Editing a nanobody against a bacterial DUF2188 domain

The surface this binder covers is a stretch of β-strands and neighboring loops on a bacterial DUF2188 domain-containing protein. Aromatic and other nonpolar side chains lie there among polar and charged ones. The binder is a nanobody (VHH) of 126 residues, numbered sequentially along its chain. Every structure and binding outcome here is a computed prediction, with nothing measured in an assay.

Target sequence: MVSDAVELFVLRNGDRWTVMSDGIVRGRFDYKIDAEEAAIRMAKGARAKGRPSGVMSPDGGSQMRQVWPN

Starting nanobody: DVQLVESGGGLVQAGGSLRLSCAASGFTVSTAFMYWGRQAPGKGREWVSGIFGDDGITAYASSVKGRFTISRDNAKNTLYLQMNNLKPEDTALYYCVKFGFDGIGPITDGDDLAYWGQGTQVTVSS

Backbone model:
């Protein structure tokens, strides 16, 4: 059975942080590290259900980087 | 009404290039959170590249980084994907996606909606 891949994006929104996937907001957090932790948990959950997954997060540059799997 | 219309797909030999367009209406591309996804025959959908918010921060899947470039043109309200050094494994239906979240103001429950284009076929022959 072939499943859609899911990528979790950790994105800044003003003074807060969001986790997004499939074009949808999945969670909202006060701190980047909490958003990253939640995104990794979601990505691991997706893999447990047979969906390939990963997490992208900004590092201060103009491009995001993969923070999980690392 | 949010509409996304992809174009620019076609048949190309390996090593070739194509530029995909996602013509947008109903919102402003320059501040939106958008990405390109693709689906190869017999496979699940996967993300390819994204550009997010007015900062224009970008992301690329490892399989396309260095070969594909995402960009947008505010005057034409259009998202682009420049694809260079194409490989047979890049063969897929390519589609653009807009996050319901626009990056302007507080996040609301309505910002959980996503908008999808119908896609444009890219076929890379060996």
């Amino acid at each position: 059975m072939v499943s859609d891949a899911v990528e979790l994006f950790v994105l800044r929104n003003g003074d807060r942080w969001t986790v997004m996937s499939d074009g949808i907001v999945r969670g909202r957090f006060d701190y980047k590290i909490d958003a990253e932790e939640a995104a990794i948990r979601m990505a691991k959950g997706a893999r447990a259900k047979g969906r390939p997954s990963g997490v992208m997060s900004p590092d201060g540059g103009s491009q995001m980087r993969q923070v999980w799997p690392n | 009404d949010v509409q996304l219309v992809e174009s620019g797909g076609g048949l190309v030999q390996a090593g070739g290039s194509l530029r995909l367009s996602c013509a947008a209406s109903g919102f402003t591309v320059s501040t939106a959170f958008m990405y390109w996804g693709r689906q190869a025959p017999g496979k699940g959908r996967e993300w390819v590249s994204g550009i997010f918010g007015d900062d224009g921060i970008t992301a690329y899947a490892s399989s396309v980084k260095g070969r594909f470039t995402i960009s947008r043109d505010n005057a034409k309200n259009t998202l682009y994907l420049q694809m260079n050094n194409l490989k047979p494994e890049d063969t897929a239906l390519y589609y653009c996606v807009k996050f319901g979240f626009d990056g302007i103001g507080p996040i609301t429950d309505g910002d959980d909606l996503a908008y999808w284009g119908q896609g444009t076929q890219v076929t890379v022959s060996s």

In the starting model, the nanobody's framework meets target D4, A5, E7, F9 and M56. Of its three variable loops, CDR1 touches target L11, CDR2 lies against F9, L11 and the loop from P58 to M64, and CDR3 reaches N13, T18, M20, G23 and R28. Each step edits the working design, meaning the best so far, and is compared with it. Edits carry forward only when they improve on it.

Step 1. F52L+G56F edits CDR2, where F52 rests on target F9, L11 and M64, and G56 grazes target S62. In simulations of the complex, the variant binds far less favorably than the working design. No reliable pose emerges, so there are no new contacts to read. Losing the ring at 52 could be responsible, as could crowding a former glycine site.

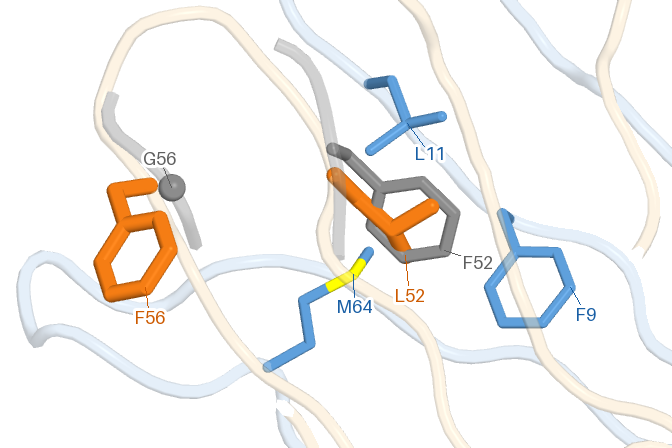
F52L+G56F laid onto the earlier design's pose by target F9, L11 and M64, with old side chains gray, new ones orange and target residues blue. The close-ups each come from a single predicted structure, whose polar contacts are dashed; only those that persist from model to model count as bonds in the text.

Step 2. Y35S+G105A changes Y35 in CDR1, which brushes target D22 and G23, and G105 in CDR3, which brushes target N13. The variant shows greatly reduced predicted binding. Neither new residue keeps a steady contact, and the pose shifts: binder F33 picks up target R12, N13 and T18, while binder R45 loses its salt bridge and hydrogen bond to target D4. A residue with little direct contact may still help seat the binder.

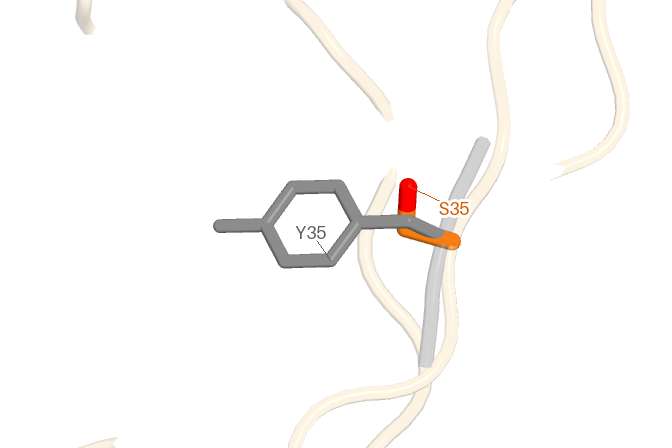
Y35S, with the earlier binder laid onto the variant's pose and no target residue near enough to be drawn.

Step 3. F33V+G105V replaces the CDR1 ring that lies against target L11 and the glycine near target N13. One would expect this variant to bind much more weakly than the working design. V33 hardly reaches L11, and V105 finds no lasting partner. Valine is probably too short at 33, though a branched side chain at 105 could also disturb the loop.

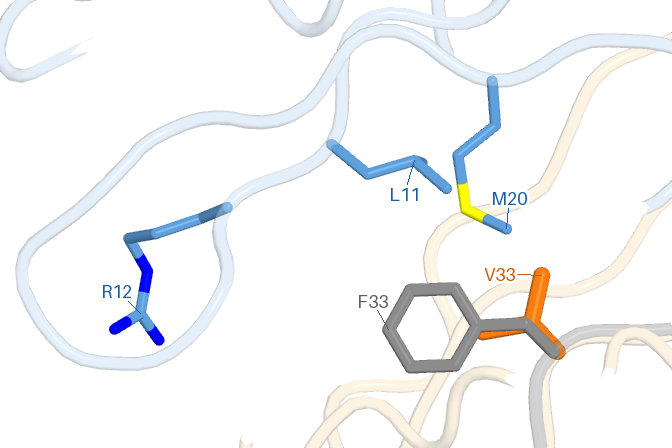
F33V with target L11, R12 and M20.

Step 4. F101L+A114T alters CDR3, where F101 covers target N13 and M20, and A114 sits against target G23. The modelled association is disfavored relative to the working design. L101 keeps M20 but loses N13, T114 hydrogen-bonds to the backbone of target D22, and binder I57 loses target P58. The new hydrogen bond apparently does not make up for the lost packing.

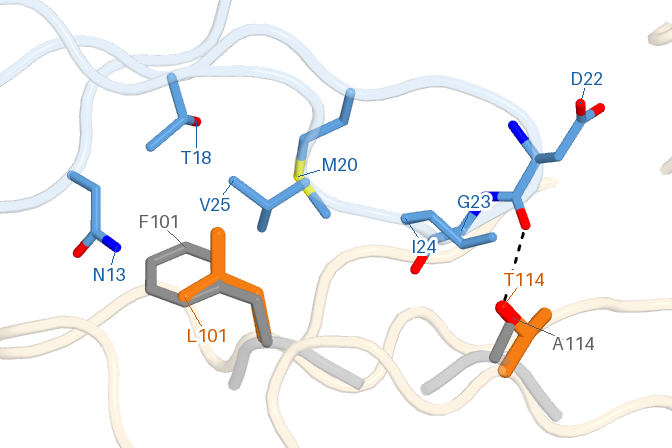
F101L+A114T with target N13, M20, D22 and G23.

Step 5. F52L+G103S removes the ring on target F9, L11 and M64, together with a CDR3 glycine that skims target N13. Grafting these edits onto the working design is predicted to loosen its grip severely. The variant has no dependable pose. F52L is shared with step 1, which casts suspicion on it without clearing G103S.

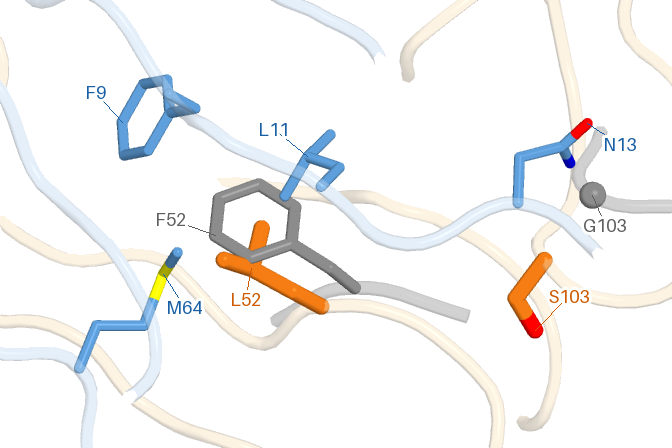
F52L+G103S with target F9, L11, N13 and M64.

Step 6. I57F+T58L edits neighbors in CDR2. I57 nestles against target P58, Q63 and M64, while T58 pairs backbone to backbone with target S62 and M64 and makes a further hydrogen bond to the S62 backbone. The simulated variant binds far less favorably. Its placement is too uncertain to read contacts from. Backbone pairing needs a close approach, which the larger side chains may obstruct.

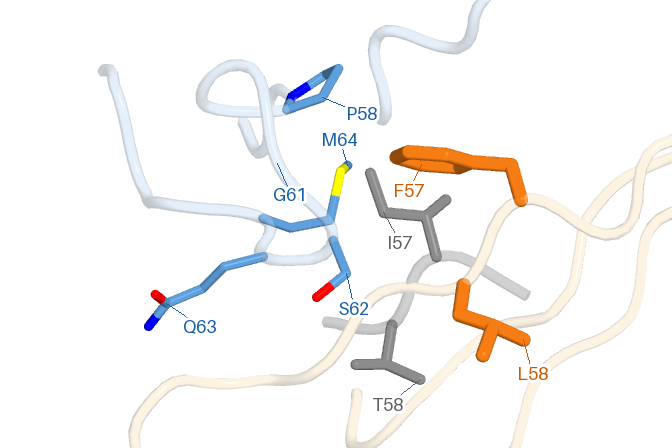
I57F+T58L beside the target loop bearing P58, S62, Q63 and M64.

Step 7. F52Y+F101Y adds a hydroxyl to two rings, the first on target F9, L11 and M64, the second on target N13 and M20. Computed binding is sharply reduced, and no trustworthy pose is found. Burying a hydroxyl without a partner is costly, which might matter in the nonpolar surroundings of 52, but this step cannot separate the edits.

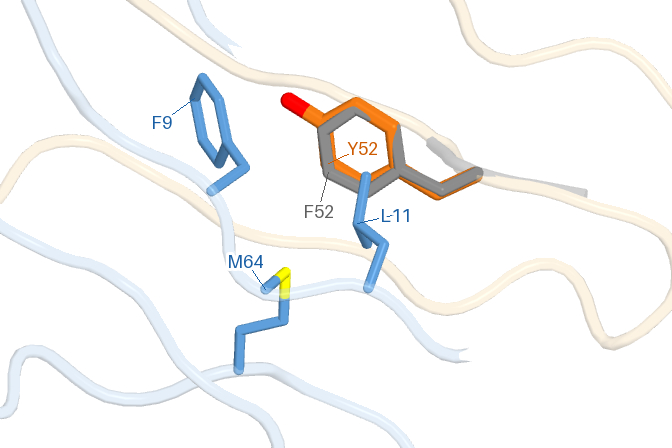
F52Y laid onto the earlier design's pose, with target F9, L11 and M64.

Step 8. F52V+T58H shrinks the residue on target F9, L11 and M64 and enlarges the one paired with target S62 and M64. One would expect much weaker binding than with the working design. Again the model cannot settle on a pose. Valine probably fills too little of the space at 52, and histidine may add a problem of its own.

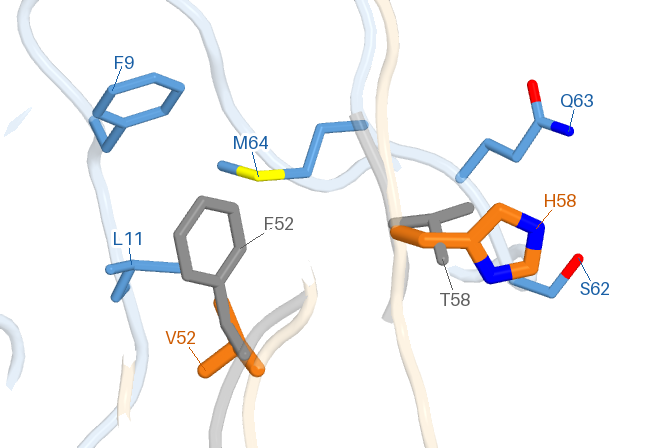
F52V+T58H laid onto the earlier design's pose, with target F9, L11, S62 and M64.

Step 9. F99S+G105S puts two serines into CDR3, replacing a ring against target M20 and G23 and the glycine near target N13. The predicted association is favored, and this variant becomes the working design. S99 stays against G23 and hydrogen-bonds to its backbone, while S105 has no steady contact. Glycine leaves its backbone accessible, so a small polar partner plausibly suits G23, although S105 could contribute through loop shape.

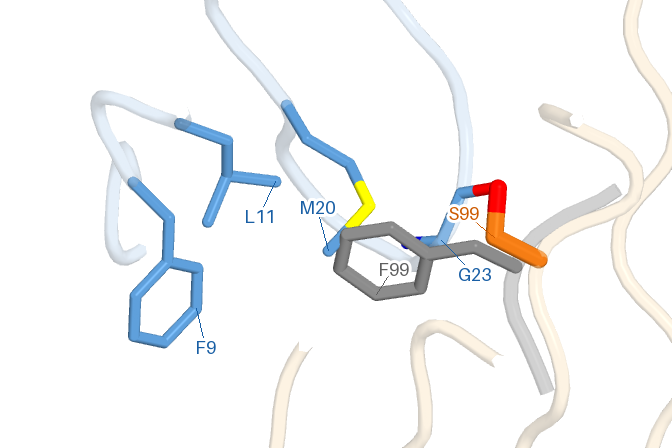
F99S with target F9, L11, M20 and G23.

Step 10. F33Y+V97L changes the ring on target L11 and a valine at the base of CDR3 that only just reaches target G23. Grafting on the pair improves the modelled grip, and both edits carry forward. Y33 now spans target L11 and M20, and L97 lies against target D22. Binder Y35 also trades D22 for target F9, M20 and G23. The slightly longer side chains seem to fill the interface better, though their shares are unknown.

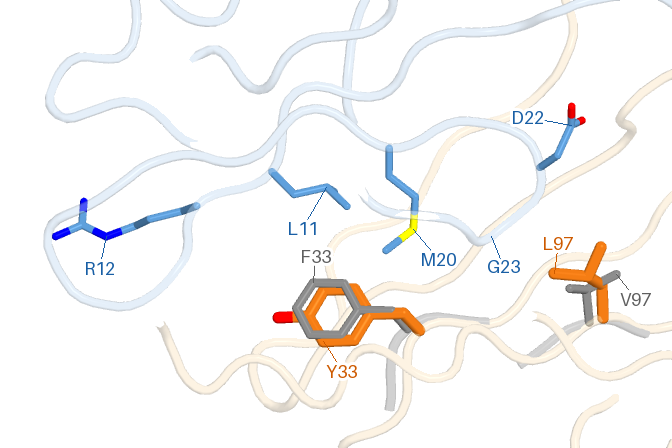
F33Y+V97L with target L11, M20, D22 and G23.

Step 11. F101W enlarges a ring that by now covers target N13, T18, M20 and V25. In simulations, the variant binds about as favorably as the working design, so F101 stays. W101 touches the same residues. Binder I107 gains target V25, but binder D111 loses a salt bridge to target R28. The site appears to have room for a larger ring without rewarding it.

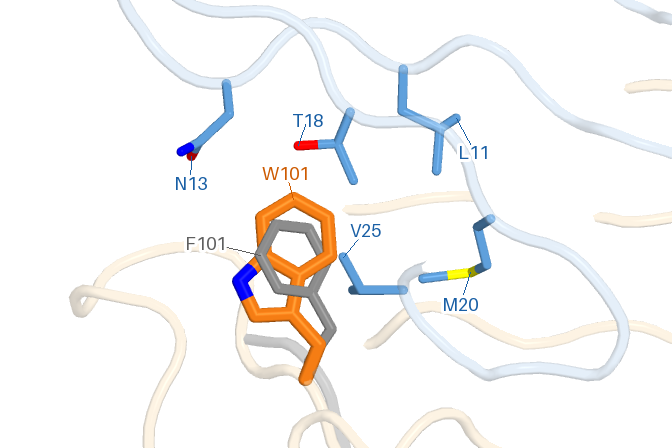
F101W with target N13, T18, M20 and V25.

Step 12. T58K replaces the threonine that pairs with the backbone of target S62 and M64. Predicted binding is essentially unchanged, and the edit is not kept. K58 preserves the backbone pairing and gives up only the additional hydrogen bond to S62. This position seems to work mainly through its main chain, which hints that the partner edits mattered more in steps 6 and 8.

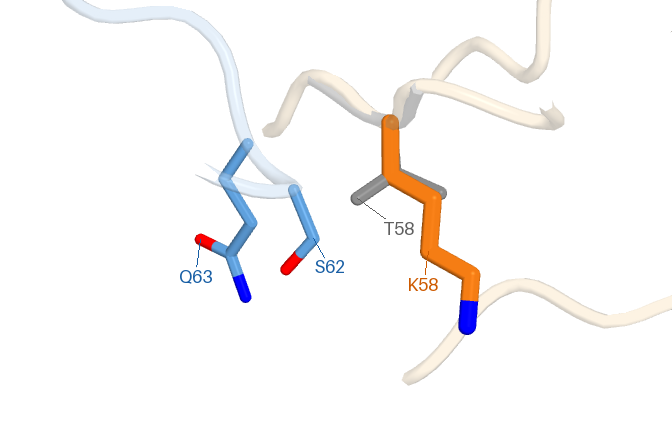
T58K beside target S62 and Q63.

Step 13. Y35H+I57L changes the tyrosine on target F9, M20 and G23 and the isoleucine on target P58, Q63 and M64. One would expect the variant to bind far more weakly. H35 retains only F9, and L57 exchanges P58 for target S62. Despite some new CDR3 contacts, binder Y33 loses target M20, W47 its hydrogen bond to target E7, and D111 its salt bridge to target R28. Modest changes of shape seem to unsettle the wider interface.

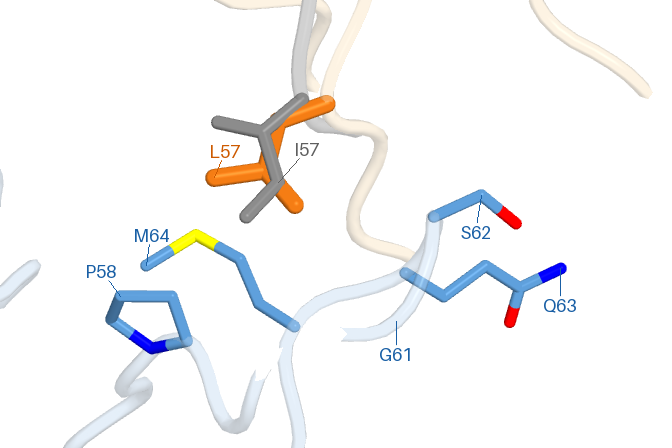
I57L with target P58, S62, Q63 and M64.

Step 14. F101Y adds a hydroxyl to the ring over target N13, T18, M20 and V25. The computed association is on par with the working design, which keeps F101. Y101 hydrogen-bonds to N13 and still rests on M20 and V25, apparently an even trade of packing for a polar bond. Its tolerance here points toward F52Y as the trouble in step 7, although the background differs.

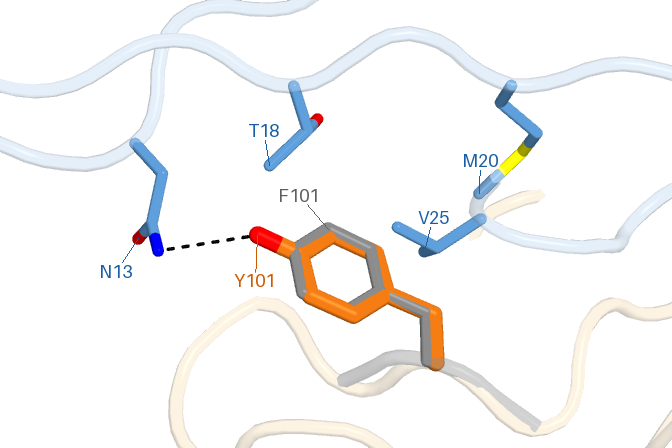
F101Y with target N13, T18, M20 and V25.

Step 15. I57Y+G103F places rings at the isoleucine on target P58, Q63 and M64 and at the glycine whose backbone now hydrogen-bonds to target N13. The pair is predicted to loosen the grip greatly. Y57 reaches target G61 and S62 but leaves Q63, and F103 merely grazes N13. Binder T58 loses a hydrogen bond to S62, while Y33 and Y35 rearrange and find backbone partners on the target. Either ring may be too bulky to preserve the original bonds.

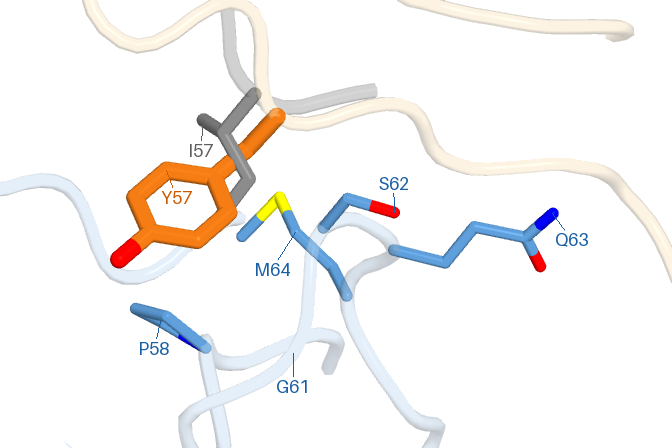
I57Y with target P58, G61, S62 and M64.

Step 16. S99Y replaces the serine that touches target M20 and G23 and hydrogen-bonds to the G23 backbone. The simulated variant binds much less favorably than the working design. Y99 still touches both residues but lacks the hydrogen bond, and binder Y35 loses target F9, M20 and G23. This single edit supports the reading of step 9: a ring at 99 probably crowds a site better suited to a small polar residue.

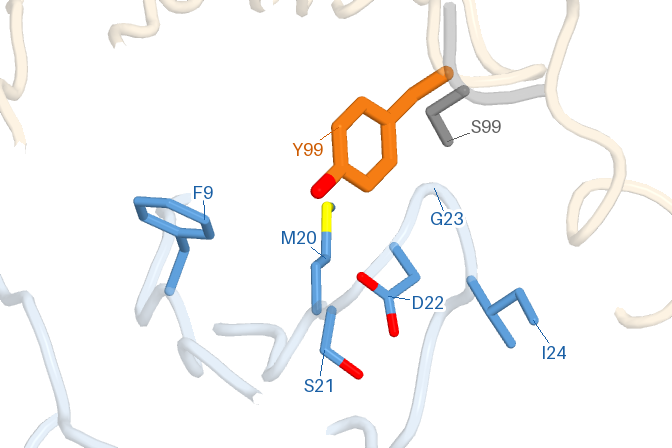
S99Y with target F9, M20, D22 and G23.

Step 17. F52Y+A59L changes the ring on target F9, L11 and M64 and a CDR2 alanine tucked against F9 and M64. The variant shows a large fall in predicted binding, with no credible pose. Both edits add volume to the same nonpolar patch and may overfill it. Every replacement of F52 so far has lost the pose, though always in company with another edit.

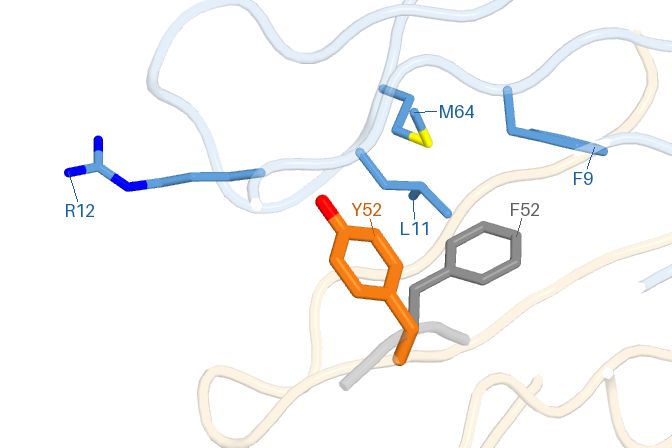
F52Y laid onto the earlier design's pose, with target F9, L11, R12 and M64.

Step 18. I104S replaces a CDR3 isoleucine that makes only glancing contact with target N13. One would expect this variant to bind more tightly, and it becomes the working design. The backbones of binder S104 and S105 now both hydrogen-bond to target R28. Since these bonds use the main chain, the likely benefit of serine is letting the loop settle against the arginine, perhaps also by removing a poorly buried nonpolar group.

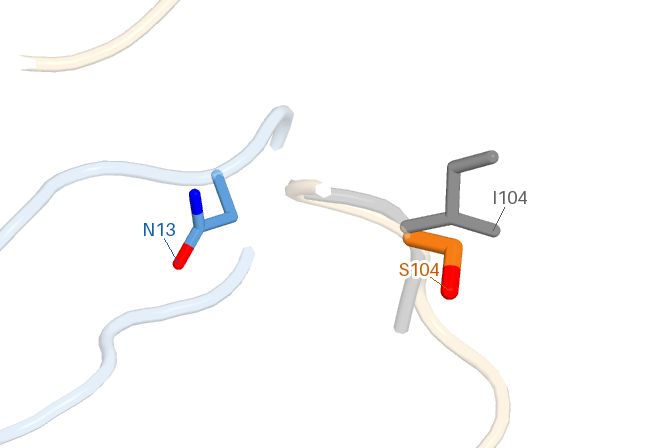
I104S near target N13.

Step 19. I57V+L97K shortens the isoleucine on target P58, S62, Q63 and M64 and puts a positive charge in place of the leucine on target D22. The modelled association is strongly disfavored, so neither edit is kept. V57 holds only M64. K97 stays against D22 and hydrogen-bonds to its backbone but forms no salt bridge. The lost packing at 57 is a plausible cause, as is the cost of partly burying a lysine.

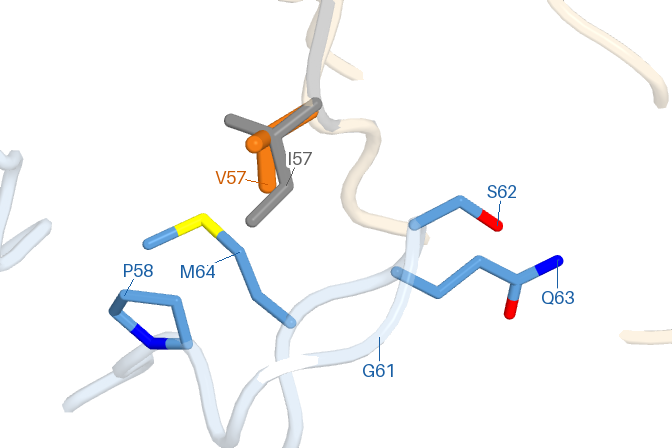
I57V with target P58, S62, Q63 and M64.

The best design overall comes from step 18 and carries F33Y+V97L+F99S+I104S+G105S. It is predicted to bind far better than the starting nanobody, and its interface is modelled with confidence.

Final nanobody: DVQLVESGGGLVQAGGSLRLSCAASGFTVSTAYMYWGRQAPGKGREWVSGIFGDDGITAYASSVKGRFTISRDNAKNTLYLQMNNLKPEDTALYYCLKSGFDGSSPITDGDDLAYWGQGTQVTVSS

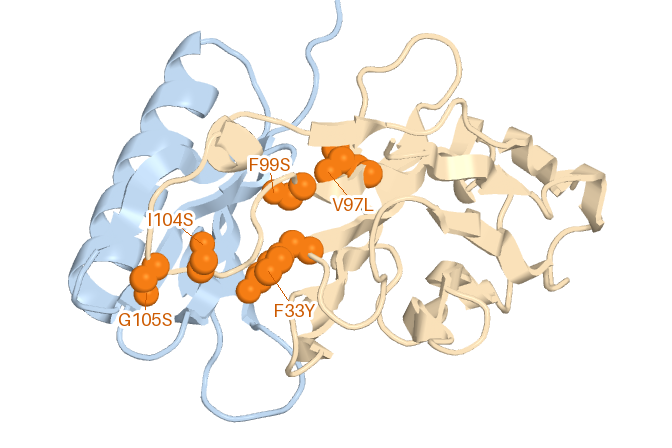
The whole final complex, with the target pale blue, the binder pale orange and the side chains that differ from the start as orange spheres.

The predictions favor a binder that covers the target's nonpolar strand surface with well-fitted rings. That means phenylalanine at 52 against target F9, L11 and M64, and tyrosine at 33 across target L11 and M20. They also favor an aromatic at 101 over target M20 and V25, where phenylalanine, tyrosine and tryptophan fare alike. Near target D22 and G23, the preferred combination is tyrosine at 35, leucine at 97 and a small hydrogen-bonding serine at 99.

Along the target's P58 to M64 loop, the models favor isoleucine at 57 and intact backbone pairing at 58, where threonine and lysine both serve. At target R28 they favor serine at 104, in a loop that offers the backbone of residues 104 to 106 alongside a salt bridge from binder D111. Framework R45 and W47 hold target D4 and E7 in the final model, though neither is tested by an edit.

The clearest thing to avoid is a bulky ring at 99. The predictions also discourage replacing F52, I57, Y35 or G103, and shrinking the rings at 33 or 101, but these warnings rest on paired edits and do not isolate any one position.